# Fitting a nanobody to a bacterial cupin

The target is a cupin type-2 domain-containing protein from a Spirochaetota bacterium. The site spans strands, loops and a little helix, mixing acidic and basic side chains with aromatic rings and prolines.

Target sequence, possibly one domain of the protein: MYEHFVIRAWKERGELCEKPYKREIVPLFGPELRKVPEFNVNITYIDPFSRTQYHSHVIAELIWVLSGHGEVLMEKEKYALEPDTVLYVPKGVFHHIINNSPETMKLINVFAPGMNRAEQKKRVVTKDPPVEQGRD

Starting nanobody: QVQLQESGGGLVQAGGSLRLSCAASGNISSFYRVGWYRQAPGKEREFVAGIYDDDIDYADSVKGRFTISRDNAKNTVYLQMNSLKPEDTAVYYCAARPRHGVKWYWGQGTQVTVSS

This is the structural model for those sequences.
């Protein structure tokens, strides 16, 4: 009955994102994937010394760090990330996650409400991150 | 338990070539991702080239000049570096990750120095 809603995520293959930064995105649920209309859910694996793009999207995101260490830049503010860090990214807020360690960073990403994944990608806004200035 | 050992580094003139080798103590074909990273003085370690299943990828700065390959019979990964530039000077690390793990195995690194 509900077996198709119980996903063994470690058995799923994802999309390799080569450019501009190395990571793997494994979609688990969404409106077009297993017919889940309320949200999109991915697992993201960020390679060592890699990151995500500095971007914003039109729907809100919750990010849960499952393993690994790094940082997130939300607009102009940096925050450390470690396992069981959970963060909320409001729609329209620019952010990126940096893995500055020699191990993979593993994240769960939940977007709400659910959106067609191709349509969501078309509405992502990407730009160069702000240049960090020293304070002396 | 997996050990990786790089070799083939050294000093070379700009425009020259080097071939790096990475010998593995385990079955290299069981790793989901194998590849090369490098770290120049004062910089973060960065991706250079990698093999992920059937896909090969290169950093933009080395594309067209570097070639990664592997020989499963010899349990070895290679990096052929052609048209070397002074900015390629770095310690080069072999790295590998098994499928579904977050643990990476790293070699000790081999120095590549490109003089102008």
């Amino acid at each position: 009955m509900y077996e198709h809603f119980v996903i063994r995520a470690w058995k799923e293959r994802g999309e390799l994102c080569e450019k501009p930064y190395k990571r793997e995105i494994v979609p688990l649920f969404g409106p077009e994937l297993r017919k889940v209309p309320e949200f999109n859910v991915n697992i993201t694996y960020i390679d060592p010394f890699s990151r995500t793009q500095y971007h914003s999207h039109v729907i809100a995101e919750l990010i849960w760090v499952l393993s690994g260490h790094g940082e997130v830049l939300m607009e102009k503010e940096k925050y450390a990330l470690e396992p069981d860090t959970v963060l909320y990214v409001p729609k329209g807020v620019f952010h990126h996650i940096i893995n500055n360690s020699p191990e993979t960073m593993k994240l769960i990403n939940v977007f709400a409400p659910g959106m067609n994944r191709a349509e969501q990608k078309k509405r992502v806004v990407t730009k160069d991150p702000p240049v960090e200035q020293g304070r002396d | 338990q997996v050990q990786l050992q790089e070799s083939g580094g050294g000093l070379v003139q700009a425009g020259g070539s080097l071939r790096l080798s990475c010998a593995a103590s385990g079955n290299i074909s069981s790793f989901y991702r194998v590849g090369w990273y490098r770290q120049a003085p004062g910089k973060e370690r960065e991706f250079v080239a990698g093999i992920y299943d059937d896909d090969i990828d290169y950093a933009d700065s080395v594309k067209g000049r570097f070639t990664i390959s592997r020989d499963n019979a010899k349990n070895t990964v290679y990096l052929q570096m052609n048209s070397l530039k002074p900015e390629d000077t770095a310690v080069y690390y072999c790295a590998a990750r098994p499928r579904h793990g977050v643990k990476w195995y790293w070699g000790q690194g081999t120095q590549v120095t490109v003089s102008s």

All structures and binding changes here are computational predictions, not observations. Numbering runs sequentially along each chain rather than by an antibody scheme, and residues belong to the nanobody unless marked as the target's. Each trial mutates the incumbent, the best design so far.

## The CDR2 and CDR3 loops

Trial 1, His100→Arg + Val102→Thr + Trp104→Tyr, gives a large predicted loss. Originally, His100 hydrogen-bonds to the backbone of target Trp10, Val102 pairs backbones with target Thr104, and Trp104 rests against target Pro48 and Glu103. The mutant cannot be placed reliably, leaving the cause unknown.

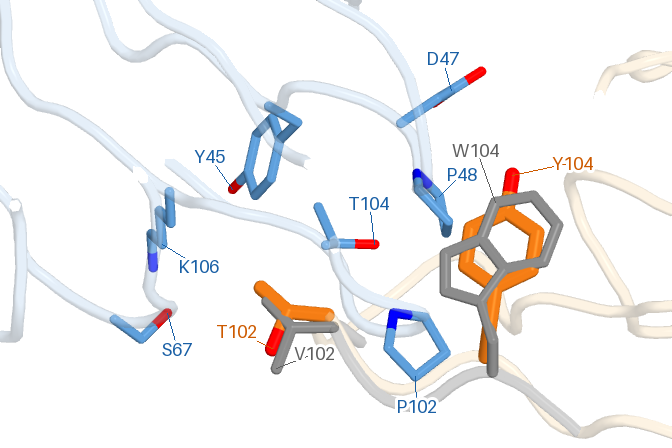
Trp104→Tyr and Val102→Thr near target Pro48 and Thr104, with old side chains gray, new ones orange and target residues blue. These views use one predicted model apiece and draw its polar contacts as dashes; only those that persist from model to model count as bonds in the text.

Trial 2, Tyr52→Ile + Asp57→Phe + Gly101→Gln + Trp104→Tyr, ranks far worse. Its position on the target is uncertain, but phenylalanine cannot reproduce the salt bridges from Asp57 to target Lys19 and Lys22, a plausible cost.

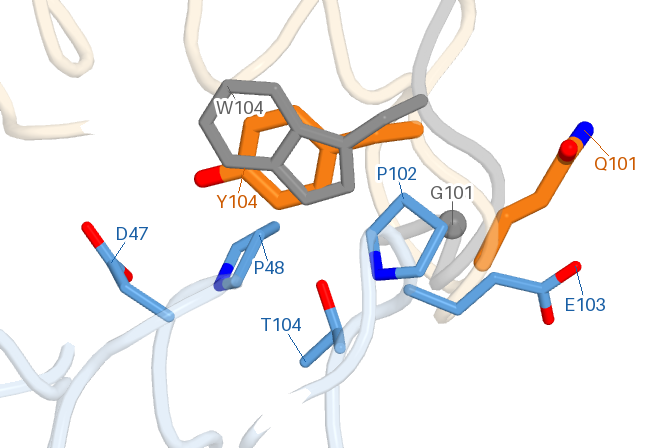
Trp104→Tyr and Gly101→Gln near target Pro48, Glu103 and Thr104.

In trial 3, Arg33→Met + Tyr52→Arg + Ile56→Ser + Asp57→Glu is predicted to impair binding greatly. Again no dependable structure emerges. Methionine lacks the charge that pairs Arg33 with target Asp47, which may contribute.

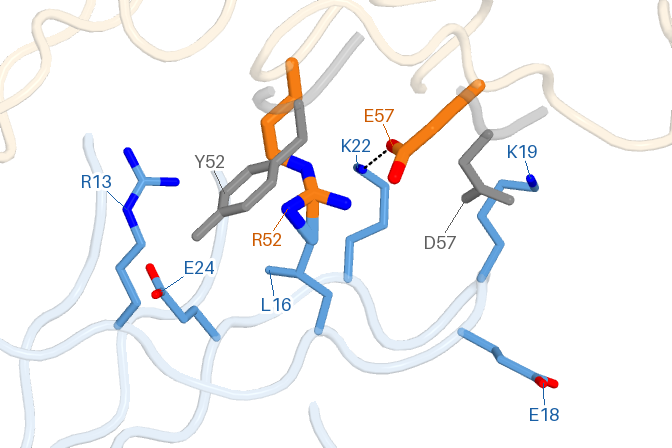
Tyr52→Arg and Asp57→Glu near target Leu16, Lys19 and Lys22.

Trial 4, Asp53→Ser + Arg97→Asn + His100→Arg, brings a large predicted gain and becomes the incumbent. Where histidine bonded to the backbone of target Trp10, Arg100 bonds to that of target Ala9 and Glu12, lies against target Tyr45 and forms a salt bridge with target Glu24. Arginine's reach, charge and hydrogen-bond donors seem well suited to this patch.

Elsewhere, Tyr32 picks up target Glu24 and Tyr37 meets target Phe49. Ser53 gives up a salt bridge to target Arg13, and Asn97 stays peripheral. Arg100 is the likeliest contributor, although trial 1 shows that it does not guarantee a gain.

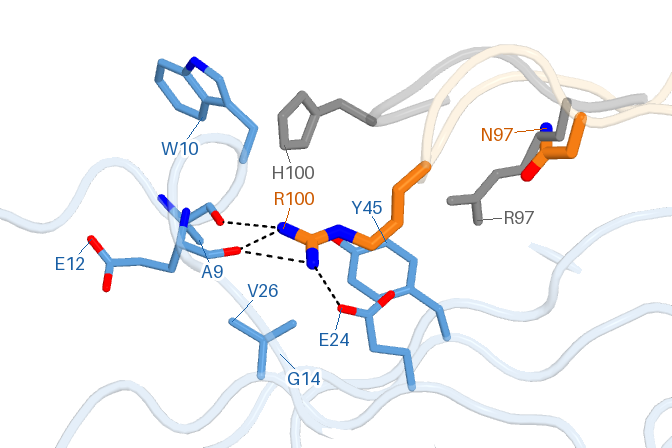
His100→Arg and Arg97→Asn near target Ala9, Glu12, Glu24 and Tyr45.

## Around target Glu24 and Tyr45

Trial 5, Tyr52→Phe + Arg99→Lys + Arg100→His + Gly101→Ala, is predicted to bind far more weakly. His100 still touches target Tyr45 but lacks arginine's salt bridge and backbone hydrogen bonds. Lys99 also sits near target Arg13, possibly adding repulsion.

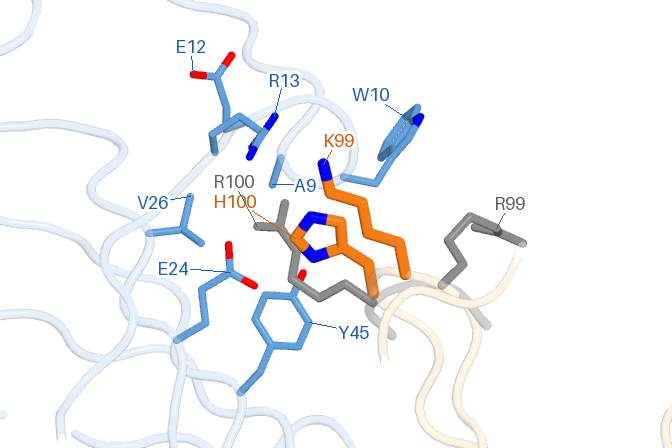
Arg100→His and Arg99→Lys near target Arg13, Glu24 and Tyr45.

Trial 6 combines Tyr32→Pro + Arg100→Thr, for a large predicted loss. Pro32 makes no lasting contact, and Thr100 keeps only target Tyr45. Both positions thus let go of target Glu24, suggesting that this carboxylate is worth engaging.

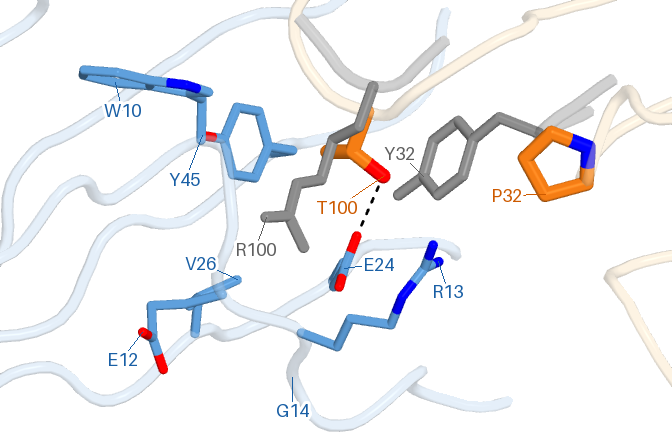
Arg100→Thr and Tyr32→Pro near target Glu24 and Tyr45.

## CDR1 and the flanks of the site

Trial 7, Tyr52→Ser + Gly101→Trp + Trp104→Met, ranks worse. The nanobody sits differently, with Trp101 against target Trp10, Arg13 and Tyr45, while Ser52 loses tyrosine's contact with target Lys22. Met104 still touches target Glu103 but loses the hydrogen bonds and the packing against target Pro48. The new contacts apparently do not repay the old.

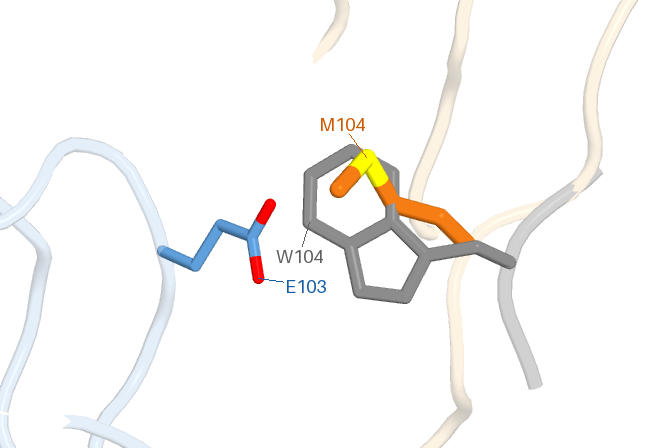
Trp104→Met beside target Glu103, with the old binder laid onto the new pose.

In trial 8, Tyr32→Lys + Arg33→Glu is predicted to impair binding. Lys32 replaces tyrosine's hydrogen bond to target Glu24 with a salt bridge. Glu33 pairs with target Lys22 but faces target Asp47, formerly arginine's partner. Turning that attraction into repulsion may outweigh the new pairs.

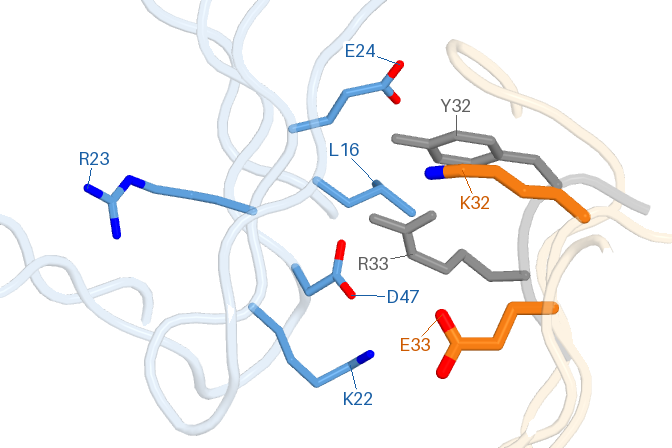
Arg33→Glu and Tyr32→Lys near target Lys22, Glu24 and Asp47.

Trial 9, Arg33→Tyr + Asp57→Gln, produces a large predicted loss. Tyr33 releases target Asp47, and Gln57 offers only a hydrogen bond to target Lys22, where aspartate bridged target Lys19 and Lys22. Neutral polar groups look like poor substitutes for these charges, at least together.

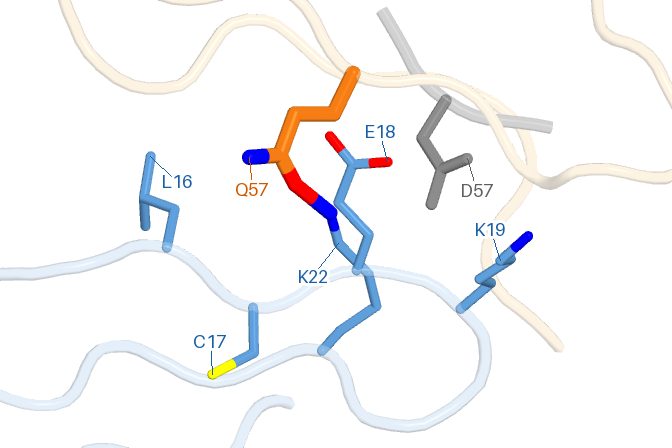
Asp57→Gln near target Glu18, Lys19 and Lys22.

## CDR3 and its neighbors

Trial 10, Arg100→Ile + Gly101→Phe + Trp104→Ile, ranks far worse. There is no trustworthy complex to inspect, but these hydrophobic side chains cannot supply Arg100's salt bridge or hydrogen bonds.

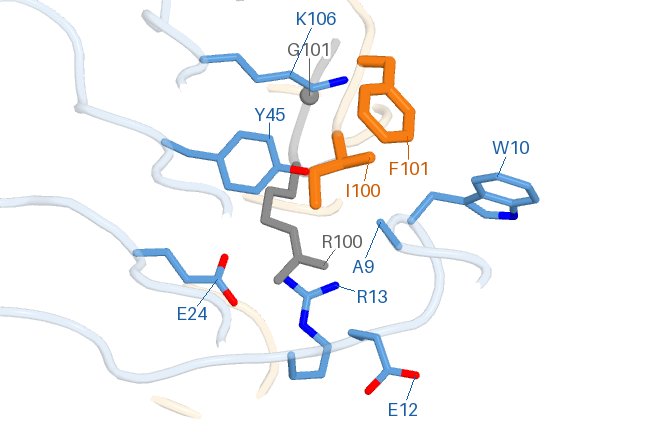
Arg100→Ile and Gly101→Phe near target Trp10, Glu24 and Tyr45.

Trial 11, Tyr58→Phe + Asn97→Leu + Arg100→Phe, is predicted to bind much more weakly. Positions 58 and 97 only graze the target before and after. Phe100 leans on target Trp10 in place of arginine's polar network, probably the main cost, even though Val102 regains target Thr104.

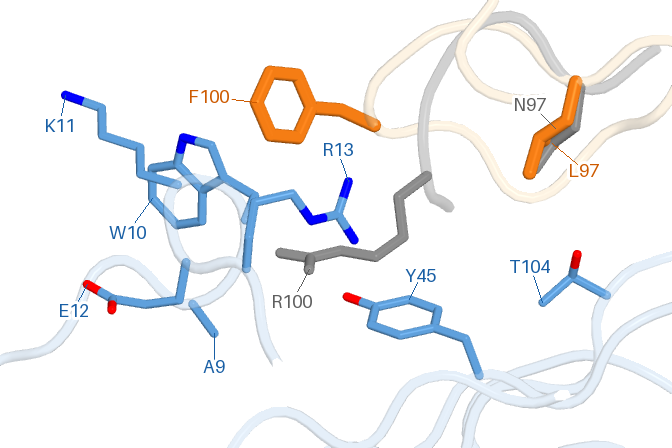
Arg100→Phe and Asn97→Leu near target Trp10, Tyr45 and Thr104.

In trial 12, Arg33→Lys + Tyr52→Leu + Asp57→Glu + Arg100→Trp gives a large predicted loss. Lys33 preserves the bridge to target Asp47, but Glu57 reaches only target Lys22. Trp100 finds no stable partner and Tyr32 leaves target Glu24, so bulk seems no replacement for arginine's chemistry.

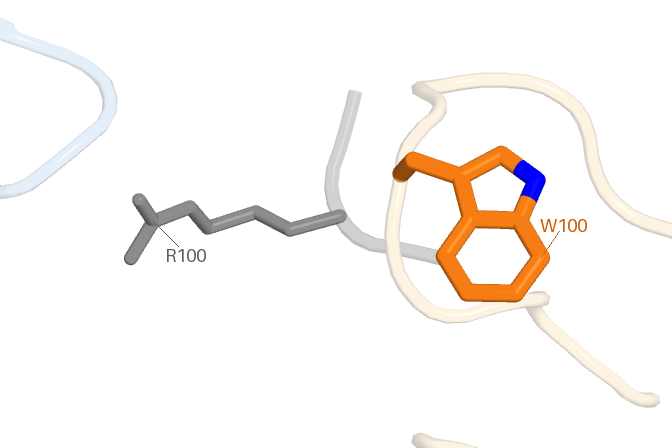
Arg100→Trp, with the old binder laid onto the new pose and no target residue close enough to draw.

## Along target Leu16 to Glu24

Trial 13, Tyr52→Ala + Val102→Thr, is predicted to improve binding, and both mutations carry forward. Ala52 gives up packing against target Lys22, Thr102 merely brushes target Glu103 and Thr104, and Arg33 now lies near the like charge of target Lys22. These contacts do not explain the gain.

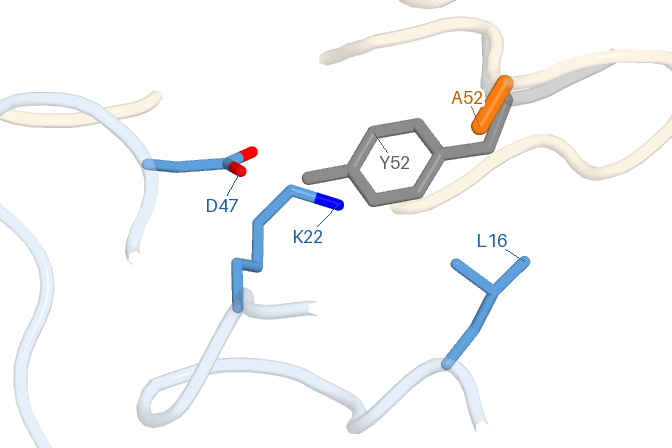
Tyr52→Ala near target Leu16, Lys22 and Asp47.

Trial 14, Tyr32→Arg + Ser53→Gly + Asp55→Asn + Tyr58→Leu, ranks better and becomes the incumbent. Arg32 trades tyrosine's hydrogen bond and packing at target Glu24 for a salt bridge. Asn55 gains a hydrogen bond to target Glu18, Leu58's backbone bonds to target Lys19, and position 53 stays out of contact.

The unchanged Arg33 adds a salt bridge to target Glu18 and packing against target Leu16 and Asp47. Adding positive charge and removing negative charge plausibly suits these acidic residues, though no mutation is tested alone.

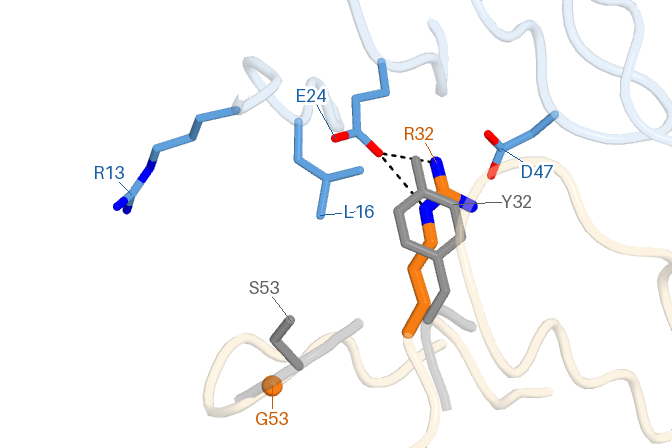
Tyr32→Arg and Ser53→Gly near target Arg13, Leu16 and Glu24.

Trial 15, Arg32→Lys + Arg33→Tyr + Leu58→Val + Gly101→Ala, is predicted to bind far more weakly. Its placement is unresolved, but tyrosine cannot keep Arg33's salt bridges to target Glu18 and Asp47, a likely part of the loss.

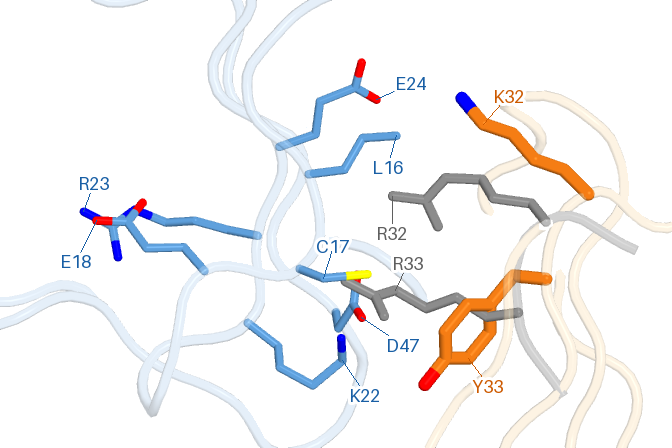
Arg33→Tyr and Arg32→Lys near target Glu18, Glu24 and Asp47.

## The whole interface

The best design comes from trial 14 and ranks far better than the start, with a confidently predicted interface. It carries Tyr32→Arg + Tyr52→Ala + Asp53→Gly + Asp55→Asn + Tyr58→Leu + Arg97→Asn + His100→Arg + Val102→Thr.

Final nanobody: QVQLQESGGGLVQAGGSLRLSCAASGNISSFRRVGWYRQAPGKEREFVAGIAGDNIDLADSVKGRFTISRDNAKNTVYLQMNSLKPEDTAVYYCAANPRRGTKWYWGQGTQVTVSS

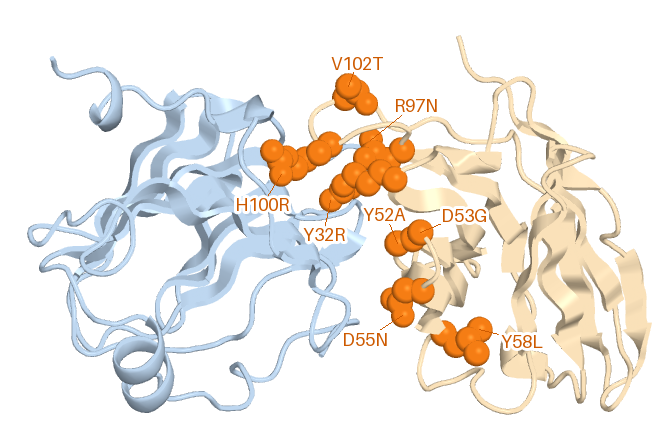
The final complex, with the target pale blue, the binder pale orange and side chains that differ from the start as orange spheres.

The predictions favor arginines facing the target's acids. Arg100 has the strongest case, joining target Glu24 to backbone hydrogen bonds and packing against target Val26 and Tyr45. Arg32 shares target Glu24, and Arg33 spans target Glu18 and Asp47, with neutral Asn55 alongside. Target Lys19 and Lys22 call for the opposite charge, supplied by Asp57 with help from Asp60.

Aromatic side chains provide much of the remaining packing: Trp104 and Trp106 around target Pro48, Tyr37 and Trp106 against target Phe49, and Phe47 against target Lys22. Positions 52 and 53 can be small.

Since mutations always come in groups, individual blame is tentative. Still, the predictions argue against exchanging Arg100 for shorter or aromatic residues, enlarging Gly101, or replacing Arg33, Asp57 or Trp104, as every design that does so ranks worse.